The target is the saccharopine dehydrogenase related protein from Lactobacillaceae.

Target sequence: MKIIILGAAGQISRQLTERLLKETTHDLTLFARNADTRLQDYAASNRVTLISGDLTDQQAVTNAIAKQDLVYLDFDRLPVVSTVISAMDTNHVKRLIIAGALSIYNEVVGEFGRWNKRMMGEISPERREMINKIENSDLDYTYMRMTWLYNQIGNTRYFTMQKGEQFRGAQVTRQAITQYVLDLIADPTRDLRASVGIAEPGTEDYPKPSFY

Starting minibinder sequence: MTRENLRQRVNNLIDMAEALAEAGDPEDERRVLRPLKAEARRLGLDVSPLDRSPAKTWSDRQRGLAQLYEQLKAA

Here is the predicted structure of the unmutated complex.
């Protein structure tokens, strides 16, 4: 498969790139601002194409998505999402995995839900418009509703919550998010057109992330 | 435990700053960079790579964040 990683210099994107190169034979396009310097360690791989570009540059993103099989977007803001959806539509690319955030449906319950609302506030109209644009697209999207992220080498444990289920779980590692994305890439029928909550098992009853 | 908790919080602020840089939204930078620098200073990290860039370009911002990330890995 040909996989494009948009926002390729981000922490999850870097972990995903490492795992895809080590564990699969997929060809990767890494798109980021200043990719030629920030991701230069990958330039020697014959499986990697580096593209320096801006996620709001419609022409650059449309050109980069051409002939790709799967888009991983490490970013969830309306201008970028709009650009990516348009580029995918132009190129007839259907599979989109988006790194997003919890608390877009009033779904986060309990003391953690109250804590999260105090920290983040109410969903903005712009963010609601972004979510609507994704859900109204004809793409085979997976919108990842990630809870509070942290790093812990070796901890890839996660569980998922579908749209309409209560969201419980105060934290999840970037390693576990990476594992979920790899599991989606390995099973092309999983979580199509889905908004998926993701958290670490055992944190369902935490009142806030352990690092807060 | 407090040092490790602080490290995780700094990591999250680095991600937020990177996302704003990638989105081309420099006016939100101060709102994220100020707390990032404050938390990083509590860890004893050198935040000067993020200070007083004559051109607040995407390249300067990304380089400063990368340098801070490298210090964080060593701390």

All structures and binding outcomes described here are computed predictions, not measurements.

What does E18Y+A19M+L20A do in the binder's first helix?

Result: Computed binding goes up, and this mutant becomes the parent sequence. Binder Y18 gives up glutamate's salt bridge with target R38 and only grazes it. M19 rests on target F75, as alanine does, and also reaches R77, while position 20 hardly meets R77 before or after. Binder R9 gains a hydrogen bond to the backbone of target F211. No single swap can be credited from this mutant alone.

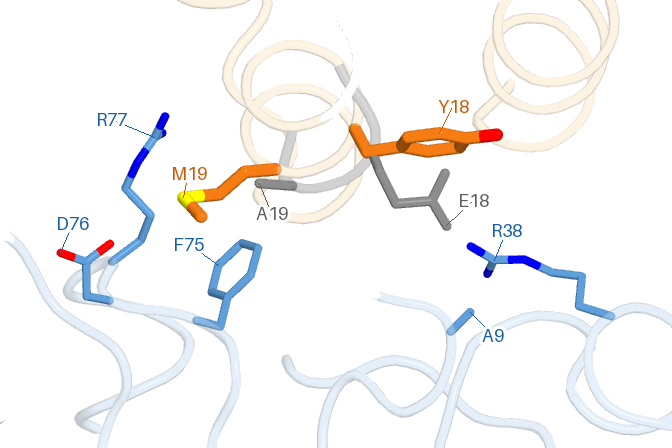
A19M and E18Y near target R38, F75 and R77, with old side chains in gray, new ones in orange and target residues in blue. The close-ups each come from a single predicted structure, whose polar contacts are dashed; the discussion ignores those that don't recur across predictions.

How does M19D+A20L+W58F compare with that parent sequence?

Result: It is predicted to be severely damaging, and the binder has no reliable placement. In the parent sequence, M19 lies against target F75 and R77, and W58, in the fourth helix, covers target R33, N34 and R38. A charge beside F75, a smaller ring at 58 or the restored leucine could each contribute.

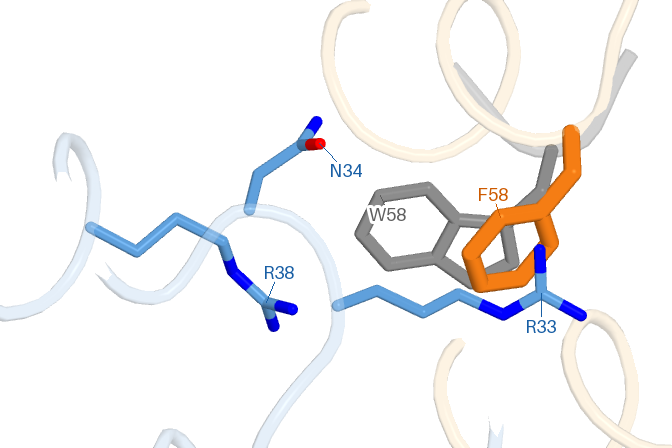
W58F laid onto the parent's pose, beside target R33, N34 and R38.

What happens with N5L+R9I, early in the first helix?

Result: Computed binding falls sharply, leaving no trustworthy pose. Binder N5 and R9 normally hydrogen bond to the backbone of target S210 and F211, respectively, and both lean on F211. Leucine and isoleucine offer nonpolar surface, but their side chains cannot make those bonds, a likely reason for the loss.

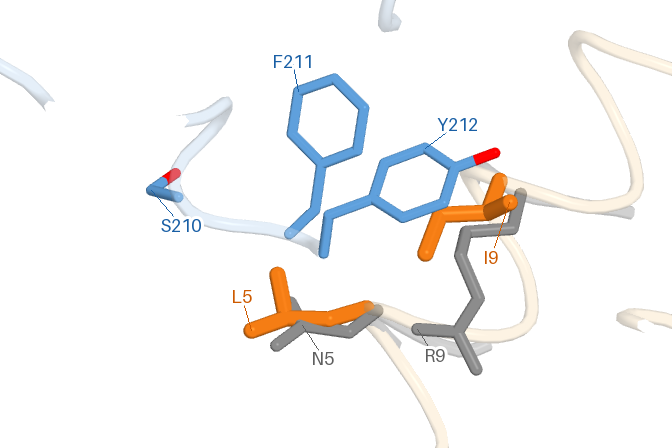
N5L and R9I with target S210, F211 and Y212.

What is the effect of D15S+W58Q?

Result: The pair is predicted to destabilize the complex greatly. Binder D15 has a hydrogen bond to target Q11 and a salt bridge with R174, whereas serine only brushes them. Q58 trades tryptophan's broad packing for a faint touch on target R33, and the binder shifts. Either weakened patch may be responsible.

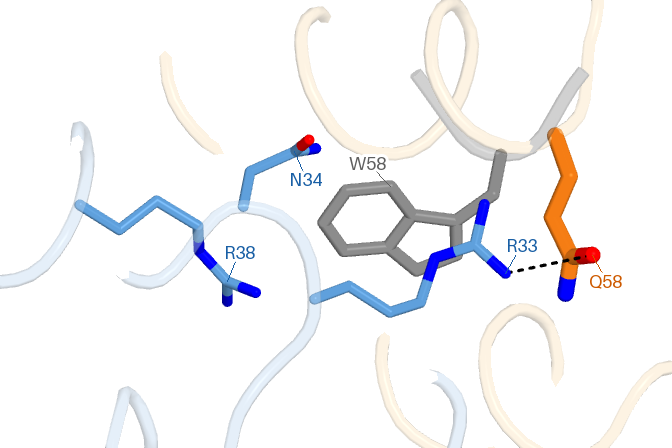
W58Q next to target R33, N34 and R38.

What if Y18E puts the starting glutamate back?

Result: The swap is predicted to be tolerated, with about the same binding, so Y18 stays. Tyrosine only skims target R38, and the returning glutamate finds no steady partner. Binder A23 also loses its packing on target F75. Tyrosine thus seems unlikely to explain the first mutant's gain.

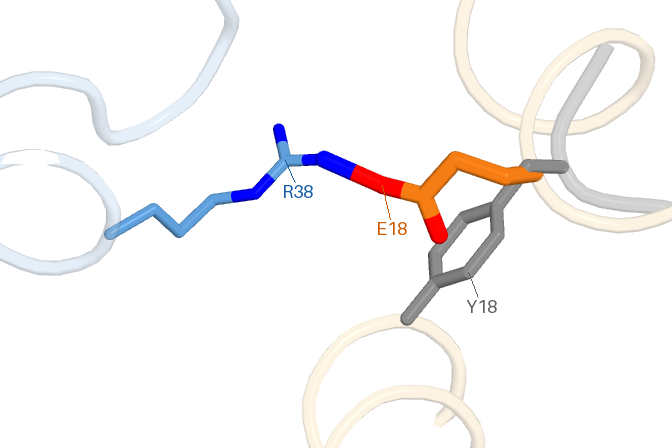
Y18E alongside target R38.

How does the first helix respond to N12D?

Result: This swap is computed to be highly unfavorable, with no dependable bound structure. Binder N12 hydrogen bonds to target R174 and the backbone of L149. Aspartate is nearly the same size but cannot donate a hydrogen bond, which suggests that the amide matters more than a negative charge near R174.

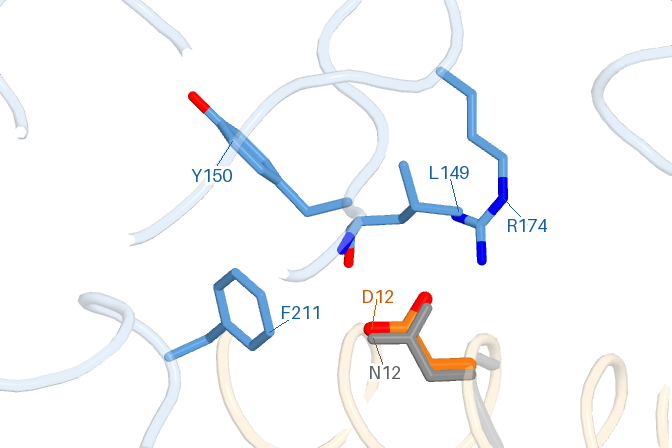
N12D overlaid on the parent's pose, among target L149, Y150, R174 and F211.

What does M19A do on its own?

Result: It is predicted to boost binding and joins the parent sequence. Methionine packs against target F75 and R77, while alanine scarcely reaches them, so the contacts do not explain the gain. Perhaps a small side chain lets the helix settle more comfortably. By elimination, L20A is the likeliest source of the first mutant's improvement, though it is not tested alone.

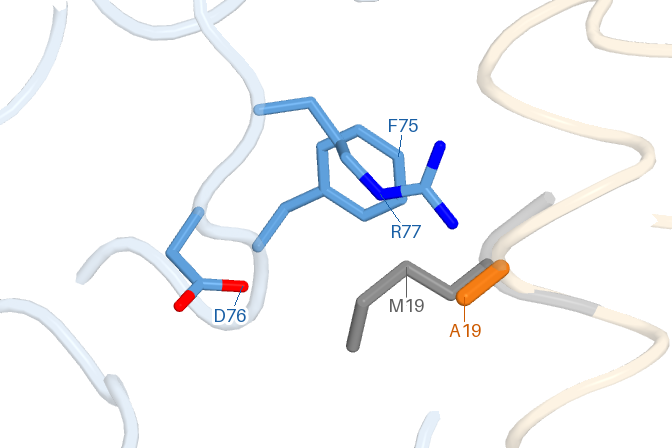
M19A facing target F75, D76 and R77.

How does R9A+N11E fare?

Result: Computed binding drops steeply, and the binder's position becomes uncertain. Alanine removes the arginine that lies along target F211 and Y212 and bonds to the F211 backbone. Glutamate puts a longer, charged group where binder N11 hydrogen bonds to target Q11. The two effects cannot be separated.

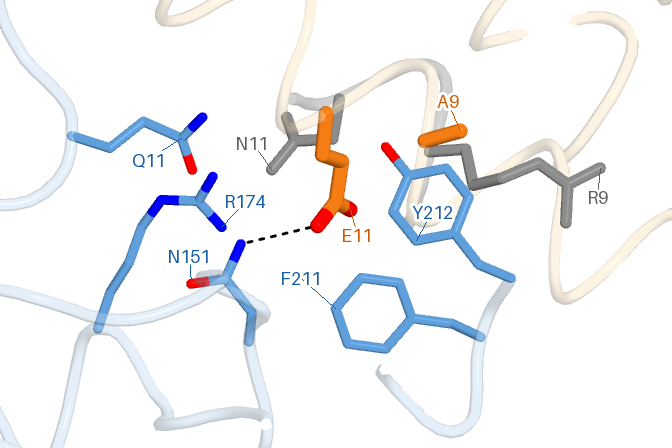
R9A and N11E with target Q11, R174, F211 and Y212.

What about D25H, in the loop after the first helix?

Result: It is predicted to diminish binding greatly. Binder D25 forms a salt bridge with target R77, which histidine only grazes, and binder A23 loses its packing on R77 too. The acid may hold that arginine against the end of the binder's helix.

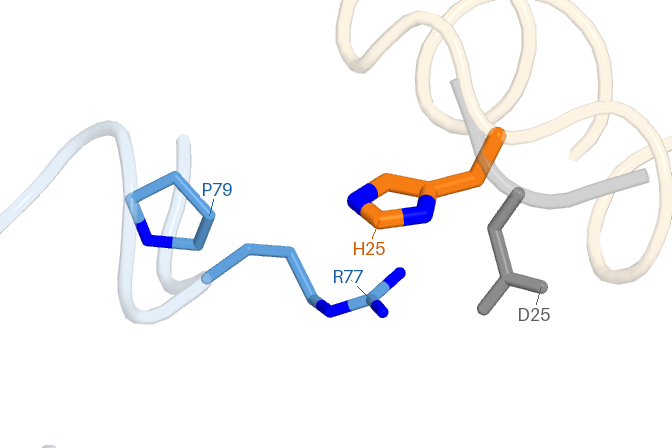
D25H near target R77 and P79.

What comes of N5D+D15H+A19M?

Result: The combination is computed to be very unfavorable, and no credible pose emerges. D5 cannot donate asparagine's hydrogen bond to the target S210 backbone, and H15 removes the acid facing target Q11 and R174. Methionine at 19 is already predicted to be weaker than alanine, so all three swaps may contribute.

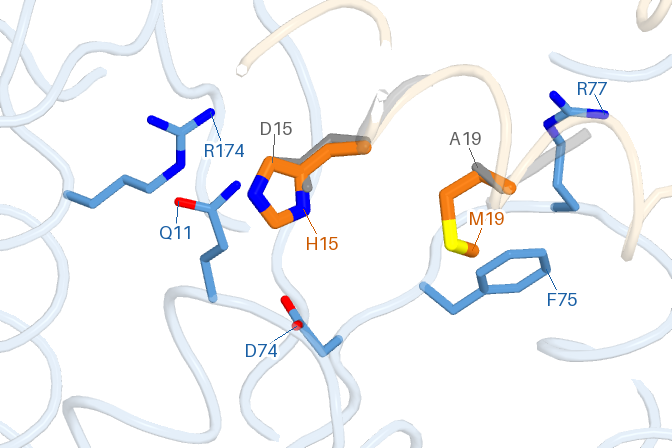
D15H and A19M placed on the parent's pose, near target Q11, F75, R77 and R174.

How does R9W+A19I+A23W affect the complex?

Result: Strong destabilization is predicted, without a reliable docking arrangement. The mutant replaces the arginine that bonds to target F211 and enlarges two alanines facing target F75 and R77. Crowding there is plausible, but losing binder R9 could be enough.

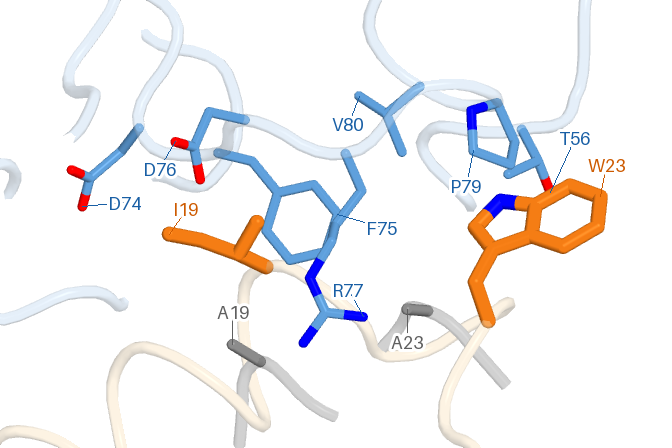
A19I and A23W superimposed on the parent's pose, by target F75, R77 and P79.

And A23L alone, at the end of the first helix?

Result: Computed binding is essentially unchanged, and the parent sequence keeps alanine. Leucine retains the packing on target F75 and R77 and adds P79, but binder D25 loses its salt bridge with R77. The added nonpolar contact may offset that loss.

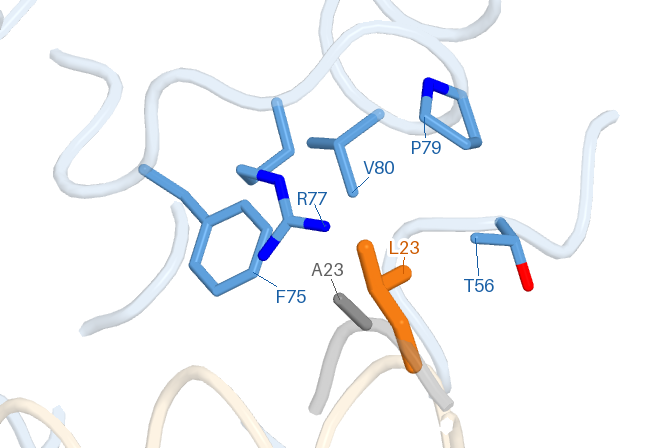
A23L with target F75, R77 and P79.

What does N5H+N11R do?

Result: It is predicted to be highly damaging. Binder H5 preserves the backbone bond to target S210 and the packing on F211, whereas R11 rests against target Q11 without asparagine's hydrogen bond. Binder W58 and Q62 also lose their packing on target R38. This points toward N11R, though neither swap is isolated.

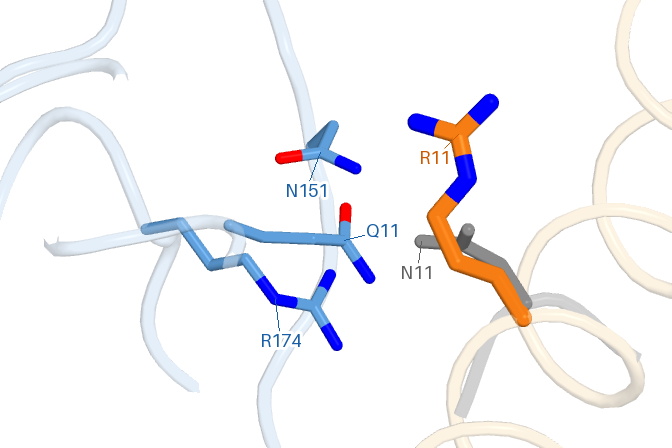
N11R beside target Q11, N151 and R174.

What happens with the single swap N5V?

Result: Computed binding goes down by a wide margin. Valine still sits against target F211 but makes no hydrogen bond to the S210 backbone. Packing alone appears insufficient at binder position 5.

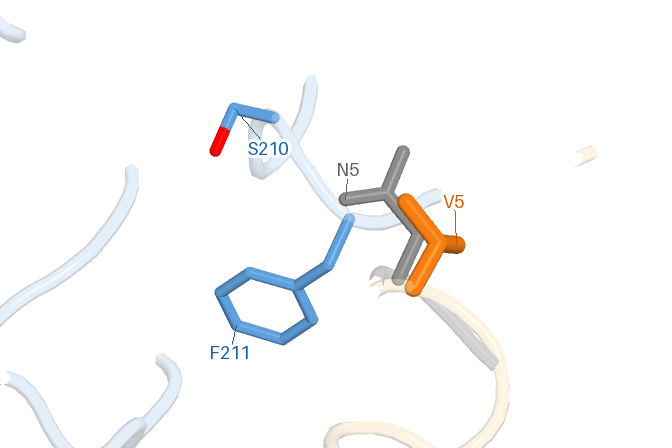
N5V next to target S210 and F211.

How does A23S compare with the parent sequence?

Result: The swap is computed to be unfavorable. Serine loses alanine's packing on target F75 and only brushes R77. The bond from binder N5 to target S210 and the salt bridge from binder D25 to target R77 also disappear. Since leucine is tolerated, position 23 seems to need nonpolar character more than small size.

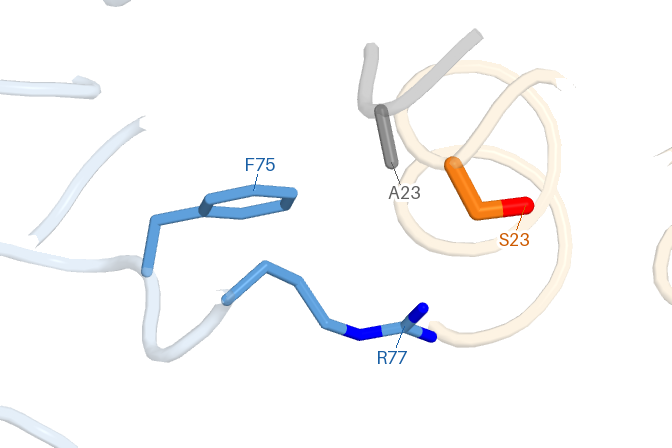
A23S facing target F75 and R77.

What is the effect of N12W?

Result: It is predicted to diminish binding drastically, with no convincing placement of the binder. A bulky indole is unlikely to reproduce asparagine's hydrogen bonds to target L149 and R174. Together with N12D, this suggests a site that selects for a small, neutral amide.

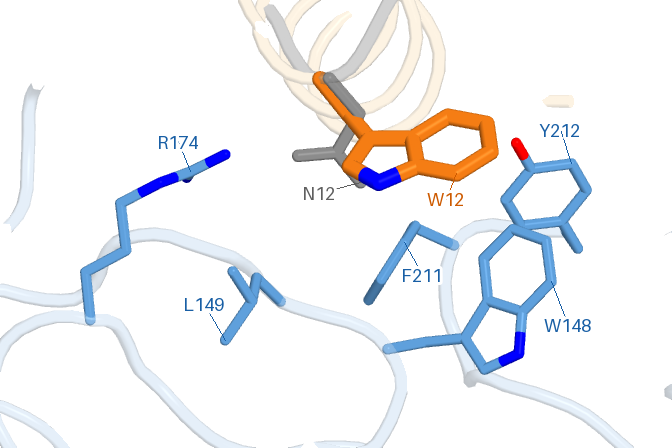
N12W laid onto the parent's pose, among target W148, L149, R174 and F211.

What if D15E+D28E lengthens an acid in each of the first two helices?

Result: The pair is predicted to be advantageous and is carried forward. Binder E15 still packs against target Q11 and now hydrogen bonds to its backbone, but gives up the salt bridge with R174. Binder E28 loses the salt bridge with target R77, keeping only slight contact. The longer reach at 15 may allow a better hydrogen bond, but neither swap is tested alone.

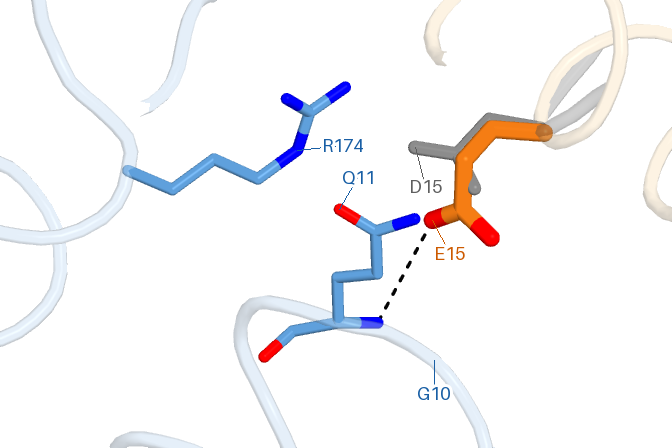
D15E near target G10, Q11 and R174.

The best design overall is D15E+E18Y+L20A+D28E relative to the start, with far better computed binding and a confidently predicted interface.

Final sequence: MTRENLRQRVNNLIEMAYAAAEAGDPEEERRVLRPLKAEARRLGLDVSPLDRSPAKTWSDRQRGLAQLYEQLKAA

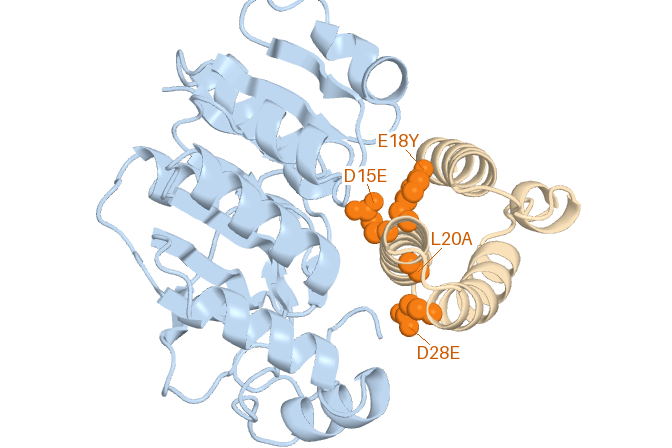
The whole final complex, with the target in pale blue, the binder in pale orange and side chains that differ from the start as orange spheres.

What does this target want from a binder?

The predictions favor a first helix whose polar side chains hydrogen bond to the target's backbone: binder N5 to target S210, Q8 to N151, R9 to F211, N12 to L149 and E15 to Q11. Binder N5, Q8 and R9 also pack against the target's aromatic patch of Y150, F211 and Y212. Single swaps give the clearest support for a hydrogen bond donor at 5 and asparagine at 12. Evidence for binder R9, an acid at 15, N11 bonding to target Q11 and W58 covering target R33 and R38 comes only from combined swaps. Binder Q8 is never varied, nor is E22, which pairs with target R33 but lies near the like charge of target D54.

Around target F75 and R77, the predictions favor alanine over methionine at binder position 19, a nonpolar residue at 23 and aspartate at 25. Alanine probably helps at 20, while 18 accepts tyrosine or glutamate. They argue against trading backbone hydrogen bonds for hydrophobic bulk, putting serine at 23 or removing the loop's acid. Extra contacts are no guarantee either, since computed binding can rise even as some packing or salt bridges disappear.